Interviewer: Our subject is a patch of helix, strand and loop on a bacterial GCN5-related N-acetyltransferase, covered by a 73-residue minibinder.

The target sequence is MQTTSPPSLSRQASNIAPATDMAVVRVLFQEYATGLGFDLCFQNFDQELADLPGCYALPAGGIWLAWHDGMPAGCVALRPLGDGRCEMKRLYVRPAYAGQGLGRALAEAAVAGARERGYRAVRLDTLASMTAANALYKKLGFRPIEPYRENPLAGALYYELAL

The starting binder is RELLDFMDPDEKEMFEIQIGPETADAIKNLSAIAKHGASDERLLEKFEESLKGLEEHKRAFFERILRKIAALQ

In silico complex, binder last:
């Protein structure tokens, strides 16, 4: 018995793709913000959701989604910062999909997107408490830098990857 | 059985997001499969045809639901 389920019934692997549906992006961005704590939901974030893709719009920005078997699993975004630099933001993997390398794949997609757009560097800010994300950034070659803006969250760390 | 009966809450949310002109045929054919069974080869062929041209994640979603229907037959 060599036949298996029809190909249309096969389980699909995970993949990273540019976002095409902002309704999906909004769901994931909201989960990201909730994970940071409800005290961190500023009016600016509500406006960011309403305006999507907003500051992440093509061609200068970008949003990528991770998919697993037709379900959204995570996200990442880029926006311009000026002076040939961009910022990676909203890197998030849903807990149900943790431990599958999706965070690294999303970050790599954003970095590749930054190179394609001709940026000379990618910047980010993060929290010291996000130990898995910080380890990932170091492995990708991000280096600590001085703050490039004020961040209302205590313990913010800033990184840059030269492209 | 109705198509939504095969979906968990996260799948229902994703389904609602994907309702639109480009997915209408896939939804119609999948609904017919839910009602009449996943062994009807003619319905399966119509369903597969209606997935052509959809973005990868949309096609993957409808195939995911087909697998759930088939598993319960």
């Amino acid at each position: 018995m060599q036949t298996t389920s029809p190909p249309s019934l096969s389980r699909q692997a995970s993949n990273i793709a540019p976002a095409t549906d902002m309704a999906v992006v909004r769901v994931l961005f909201q989960e990201y913000a909730t994970g940071l704590g409800f005290d961190l939901c500023f009016q600016n974030f509500d406006q960011e959701l309403a305006d999507l893709p907003g500051c992440y719009a093509l061609p200068a920005g970008g949003i990528w989604l991770a998919w697993h078997d037709g379900m959204p699993a995570g996200c990442v975004a880029l926006r311009p910062l000026g002076d040939g630099r961009c910022e990676m933001k909203r890197l998030y993997v849903r807990p149900a999909y943790a431990g599958q390398g999706l965070g690294r794949a999303l970050a790599e997609a954003a970095v590749a997107g930054a190179r394609e757009r001709g940026y000379r560097a990618v910047r980010l800010d993060t929290l010291a408490s996000m130990t898995a994300a910080n380890a990932l950034y170091k492995k990708l070659g991000f280096r600590p830098i001085e703050p490039y803006r004020e961040n209302p969250l205590a313990g913010a760390l800033y990184y840059e990857l030269a492209l | 059985r109705e198509l939504l009966d095969f979906m968990d809450p996260d799948e229902k949310e994703m389904f609602e997001i994907q309702i639109g002109p480009e997915t209408a045929d896939a939804i119609k054919n999948l609904s017919a499969i839910a009602k009449h069974g996943a062994s009807d080869e003619r319905l399966l062929e119509k369903f597969e045809e209606s997935l052509k041209g959809l973005e990868e994640h949309k096609r993957a979603f409808f195939e995911r639901i087909l697998r759930k229907i088939a598993a319960l037959q």

What does that surface offer?

Designer: The target presents Val24 on a helix and Trp67, Met71 and Pro72 on strands, making a largely nonpolar patch. Its loops add Thr20, Gly70 and the acidic Asp69. The binder covers this area mainly with its first and fourth helices. Every structure and outcome here is computed, with no affinity measured. Each step is compared with the parent sequence, meaning the best design so far.

Interviewer: What happens to binding when the binder carries arginine 67 to glutamine?

Designer: It is predicted to deteriorate. Arg67, on the binder's fourth helix, rests against the target's Leu9 and forms a salt bridge with Asp69. The shorter, neutral glutamine makes no lasting contact, and the binder's Arg64 also loses its hydrogen bond to the Asp69 backbone. Reach and positive charge both seem useful here.

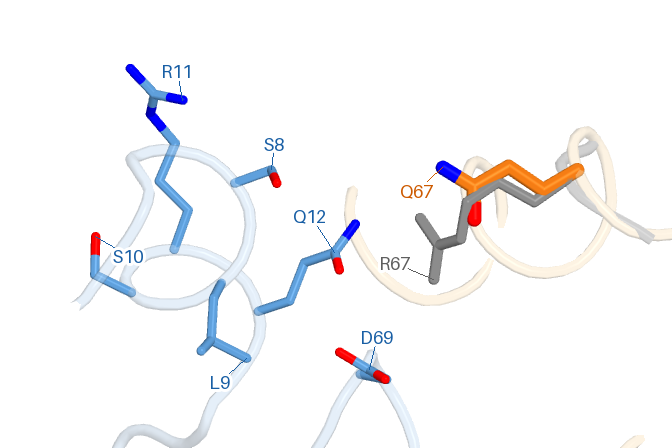
Arginine 67 to glutamine near the target's Leu9 and Asp69, with the old side chain gray, the new one orange and target residues blue. Only one of the repeated predictions is pictured each time, with dashes for its possible hydrogen bonds; the discussion ignores those that don't recur across predictions.

Interviewer: What does arginine 64 to glutamine do to binding?

Designer: It weakens predicted binding sharply. Arg64, on the same helix, lies against the target's Asp69 and Met71, pairing with the Asp69 charge and hydrogen bonding to its backbone. With glutamine, the binder has no reliable placement. Losing the salt bridge plausibly contributes.

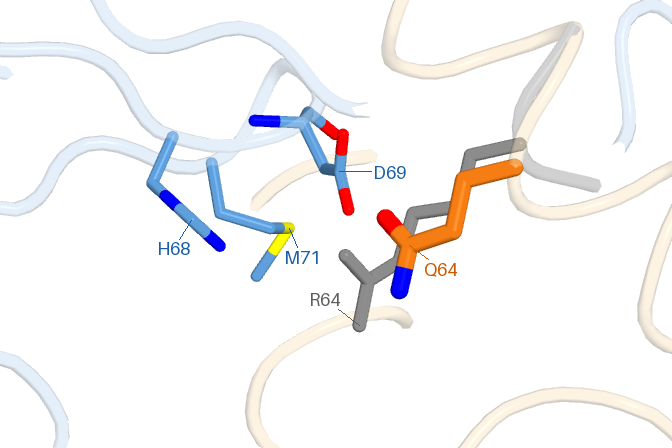
Arginine 64 to glutamine beside the target's His68, Asp69 and Met71.

Interviewer: Your verdict on arginine 64 to methionine?

Designer: Detrimental, by prediction. Methionine is long and flexible, and it still lies against the target's Asp69 and Met71, but the salt bridge and backbone hydrogen bond are gone. Packing alone apparently cannot replace arginine's polar tip.

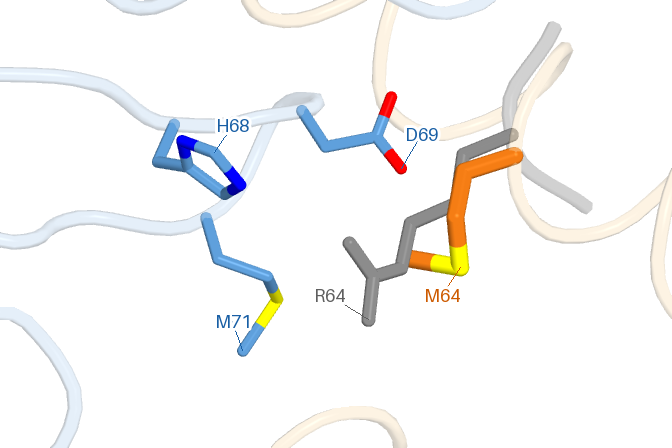
Arginine 64 to methionine, with the target's His68, Asp69 and Met71.

Interviewer: Would you call phenylalanine 61 to serine beneficial, detrimental or neutral?

Designer: Strongly detrimental in the prediction. Phe61, also on the fourth helix, lays its ring against the target's Gly70 and Met71. Glycine has no side chain, so a ring can approach the backbone closely. Small, polar serine presumably leaves that surface uncovered, and the complex can no longer be modelled with confidence.

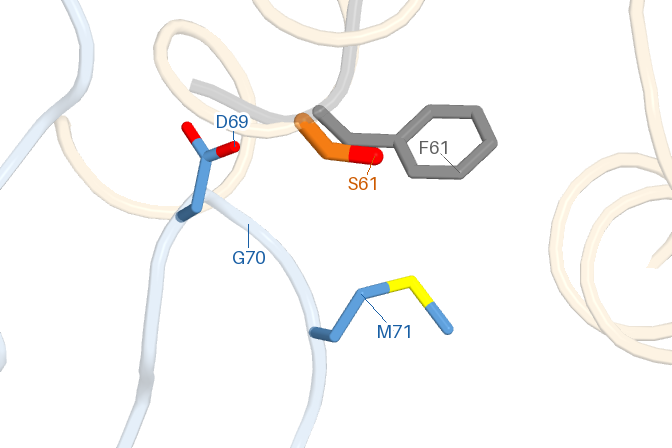
Phenylalanine 61 to serine, overlaid on the parent's pose, near the target's Asp69, Gly70 and Met71.

Interviewer: Does arginine 64 to asparagine sacrifice binding strength?

Designer: Yes, predicted strength falls. Asparagine is short and uncharged, so it cannot reproduce arginine's salt bridge with the target's Asp69 and offers less surface to Met71. The binder's position is too uncertain to assign new contacts.

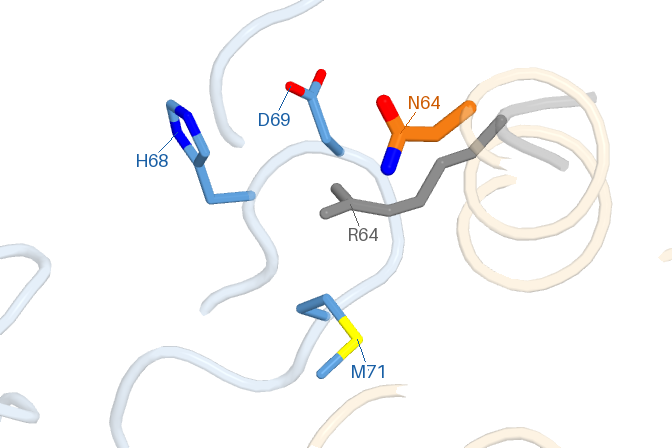
Arginine 64 to asparagine next to the target's His68, Asp69 and Met71.

Interviewer: What happens with arginine 64 to lysine?

Designer: Binding is expected to deteriorate, and no dependable pose emerges. Lysine keeps the positive charge, so charge alone seems insufficient. My inference is that arginine's broad guanidinium group matters because it can engage both the side chain and the backbone of the target's Asp69.

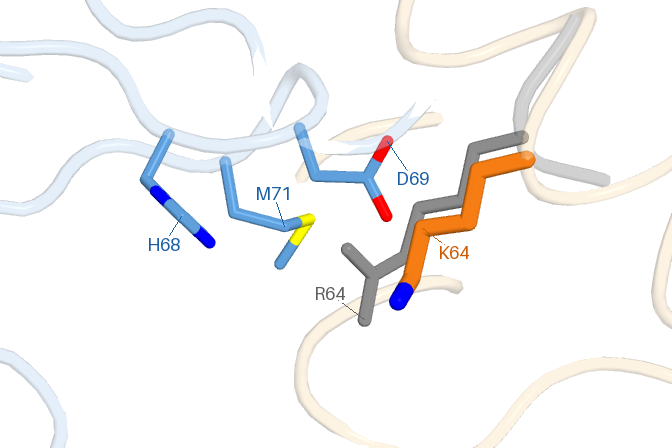
Arginine 64 to lysine alongside the target's His68, Asp69 and Met71.

Interviewer: What does glutamate 11 to isoleucine do?

Designer: It greatly weakens predicted binding. Glu11, on the binder's first helix, leans against the target's Met71. A nonpolar replacement might seem well suited to methionine, yet the binder's placement becomes unreliable. That packing contact does not explain so large a loss.

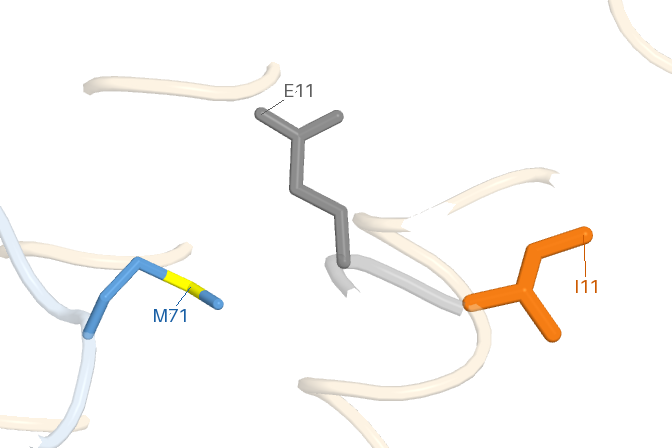
Glutamate 11 to isoleucine, superimposed on the parent's pose beside the target's Met71.

Interviewer: And the verdict on glutamate 11 to phenylalanine?

Designer: Very detrimental, as modelled. Aromatic rings often sit well against methionine, but replacing glutamate's contact with the target's Met71 leaves no trustworthy pose. Both a branched and an aromatic side chain fare badly, suggesting that glutamate's flexibility or polarity is useful. The parent is still the starting sequence.

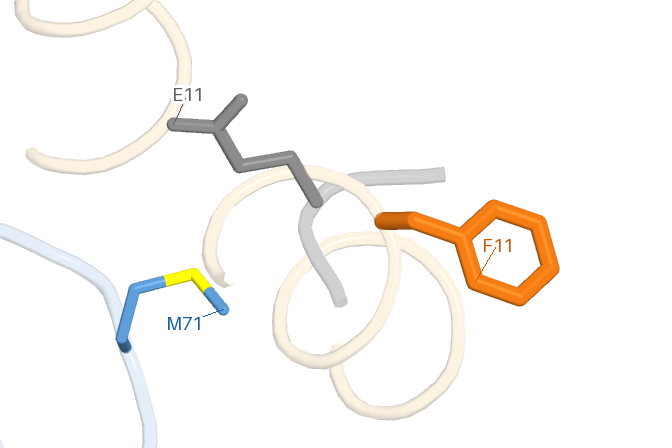
Glutamate 11 to phenylalanine, laid onto the parent's pose by the target's Met71.

Interviewer: Which label fits glutamate 13 to valine: beneficial, detrimental or neutral?

Designer: Beneficial, by prediction, and it becomes the parent sequence. This position on the first helix only grazes the target's Val27, before and after. Valine may be a more suitable neighbor for that nonpolar residue than a charged glutamate. The binder's Asp10 also gains a salt bridge with the target's Arg94, though these contacts do not establish the cause.

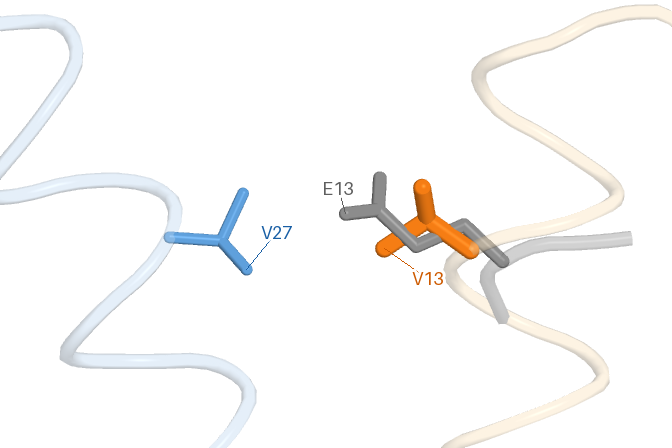
Glutamate 13 to valine near the target's Val27.

Interviewer: Does alanine 60 to proline cost binding strength?

Designer: Yes, the computed result is worse. Both residues just brush the target's Asp69 and Gly70, and the binder's His57 even gains a hydrogen bond to the target's Thr20, so the contacts do not account for it. Proline lacks the backbone hydrogen that helices use for bonding, and it may strain the fourth helix.

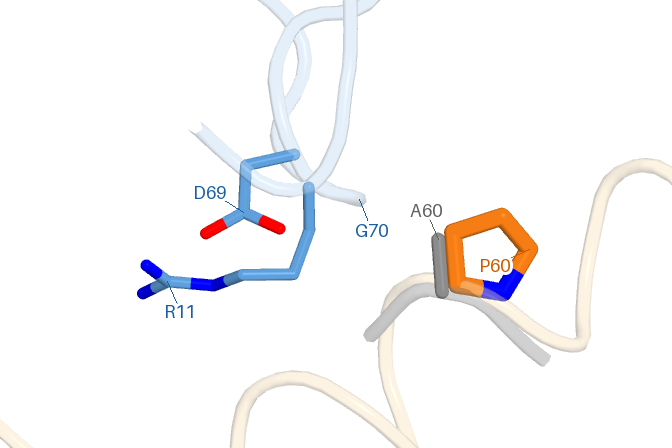
Alanine 60 to proline, with the target's Arg11, Asp69 and Gly70.

Interviewer: What happens when the binder carries aspartate 10 to alanine?

Designer: Predicted binding stays about level, so the parent keeps aspartate. On the first helix, Asp10 pairs with the target's Arg94 but also sits near the like charge of its Glu31. Alanine removes both interactions and only skims Met71. Attraction and repulsion may roughly cancel, which also makes that salt bridge a doubtful explanation for the gain with Val13.

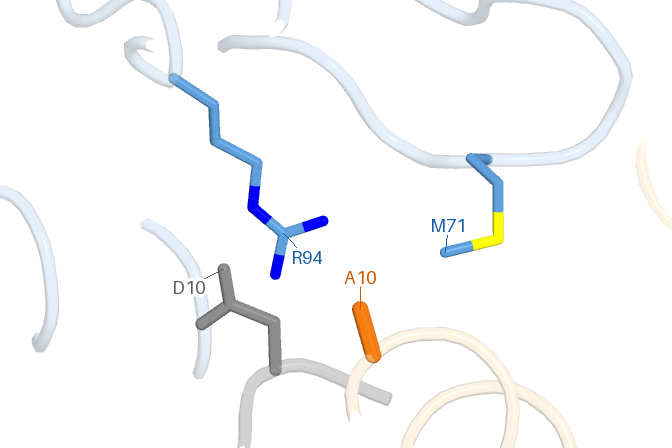
Aspartate 10 to alanine near the target's Met71 and Arg94.

Interviewer: What does lysine 52 to glutamate do to binding?

Designer: Nothing notable is predicted. The position lies in a binder loop, and neither side chain keeps any contact with the target, which probably explains why reversing the charge is tolerated. The mutation is not carried forward.

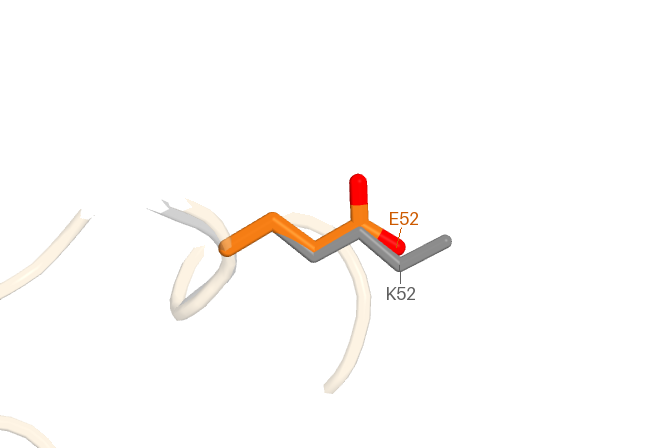
Lysine 52 to glutamate, with the parent laid onto the new pose and no target residue close enough to draw.

Interviewer: Your verdict on phenylalanine 61 to lysine?

Designer: Heavily detrimental in the model, with no convincing placement of the binder. Lysine is long, but it has no flat face for the target's Gly70 and Met71, and it brings a charge to an uncharged spot. Together with serine, it suggests a need for nonpolar bulk.

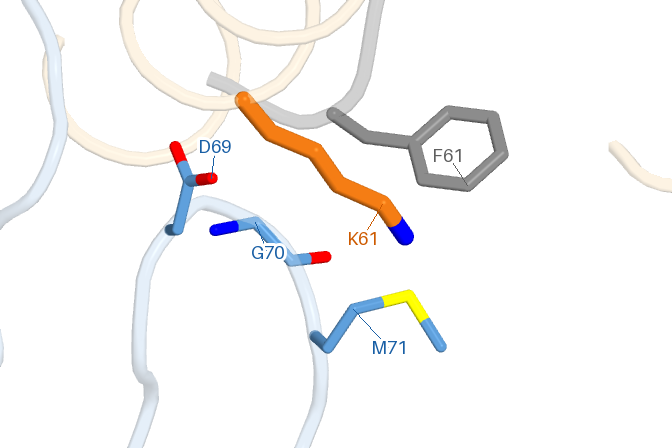
Phenylalanine 61 to lysine, overlaid on the parent's pose, by the target's Asp69, Gly70 and Met71.

Interviewer: Now that the parent carries Val13, how would you label glutamate 11 to phenylalanine?

Designer: Again strongly detrimental, by prediction. Glu11 sits against the target's Met71 in this parent too, and with phenylalanine the pose becomes uncertain. Having valine nearby on the first helix does not make the ring acceptable.

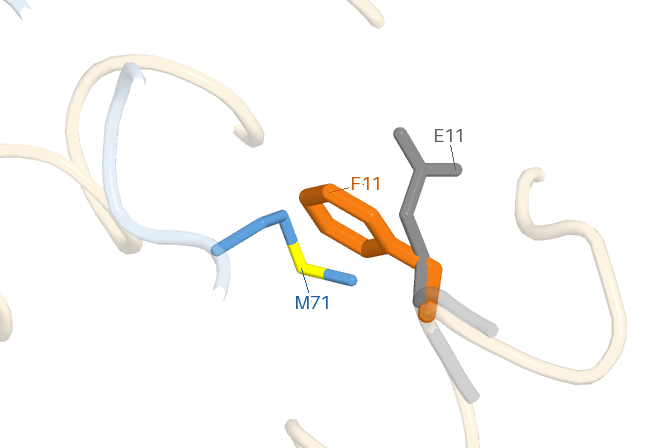
Glutamate 11 to phenylalanine in the Val13 binder, beside the target's Met71.

Interviewer: Does isoleucine 19 to arginine sacrifice binding strength?

Designer: No, predicted strength improves, and this becomes the new parent, carrying Val13 and Arg19. The position is in a binder loop, and neither residue holds a contact with the target, so the contacts offer no explanation. An indirect effect on the binder's shape or overall charge is possible.

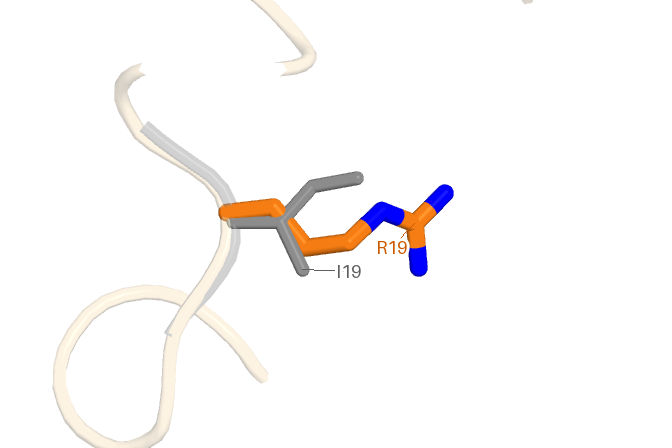
Isoleucine 19 to arginine, with the parent superimposed on the new pose and no target residue near enough to show.

Interviewer: What happens with histidine 57 to phenylalanine?

Designer: Binding is expected to deteriorate. His57, on the fourth helix, sits against the target's Trp67, and phenylalanine does the same. That unchanged contact leaves the loss unexplained, though a smaller, more polar ring may suit a spot near the target's Thr20.

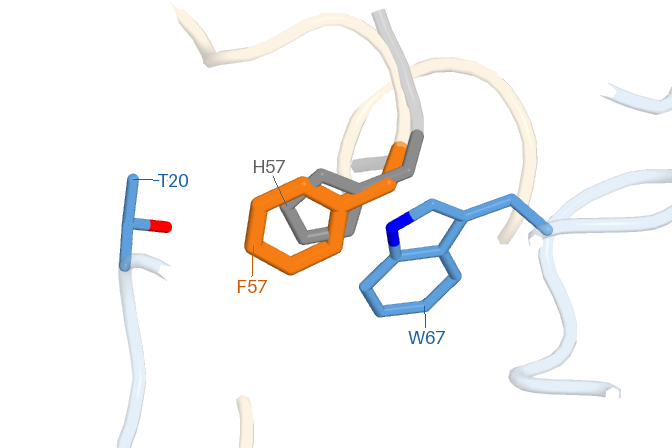
Histidine 57 to phenylalanine near the target's Thr20 and Trp67.

Interviewer: What does arginine 64 to tyrosine do?

Designer: It weakens predicted binding greatly. In this parent, Arg64 lies against the target's Asp69 and Met71 and forms the salt bridge with Asp69. Tyrosine still touches Asp69, but it loses the charge pairing and the Met71 contact, and the binder shifts. A rigid, neutral ring seems a poor substitute for a flexible, charged chain.

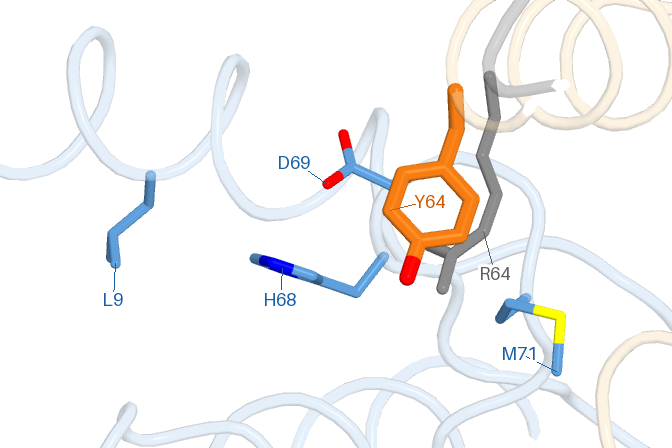
Arginine 64 to tyrosine among the target's Leu9, His68, Asp69 and Met71.

Interviewer: Which design comes out best overall?

Designer: The one combining glutamate 13 to valine with isoleucine 19 to arginine. Its predicted binding is far better than that of the starting binder, and its interface is modelled with confidence.

Its sequence is RELLDFMDPDEKVMFEIQRGPETADAIKNLSAIAKHGASDERLLEKFEESLKGLEEHKRAFFERILRKIAALQ

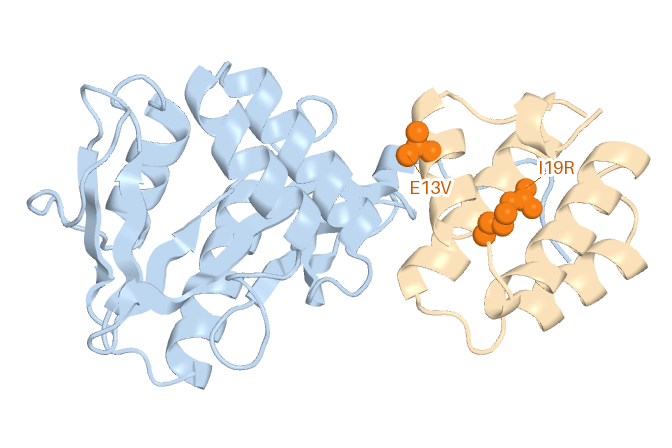
The final complex, with the target pale blue, the binder pale orange and the side chains that differ from the start as orange spheres.

Interviewer: So what does this target want from a binder?

Designer: The predictions favor a binder that surrounds the target's Asp69, Gly70 and Met71. On the fourth helix, that means arginines at 64 and 67 to pair with Asp69. Every replacement tried at 64 does worse, even lysine. Position 61 favors a large nonpolar ring against Gly70 and Met71, and position 57 favors histidine over phenylalanine beside Trp67.

On the first helix, the binder's Glu11 is preferred against Met71. Its Met14 covers the target's Val24, Trp67, Met71 and Pro72, while its Ile17 meets Ala23 and Val24. From a loop, the binder's Glu55 hydrogen bonds to the target's Thr20. Those three binder positions are never mutated, so their importance is inferred from contacts alone.

Valine at 13 and arginine at 19 are favored for less certain reasons, while positions 10 and 52 tolerate the changes tried. The predictions argue against giving up either arginine facing Asp69, placing a small polar or charged residue at 61, putting proline at 60, or making position 11 bulky and nonpolar just because it faces a methionine.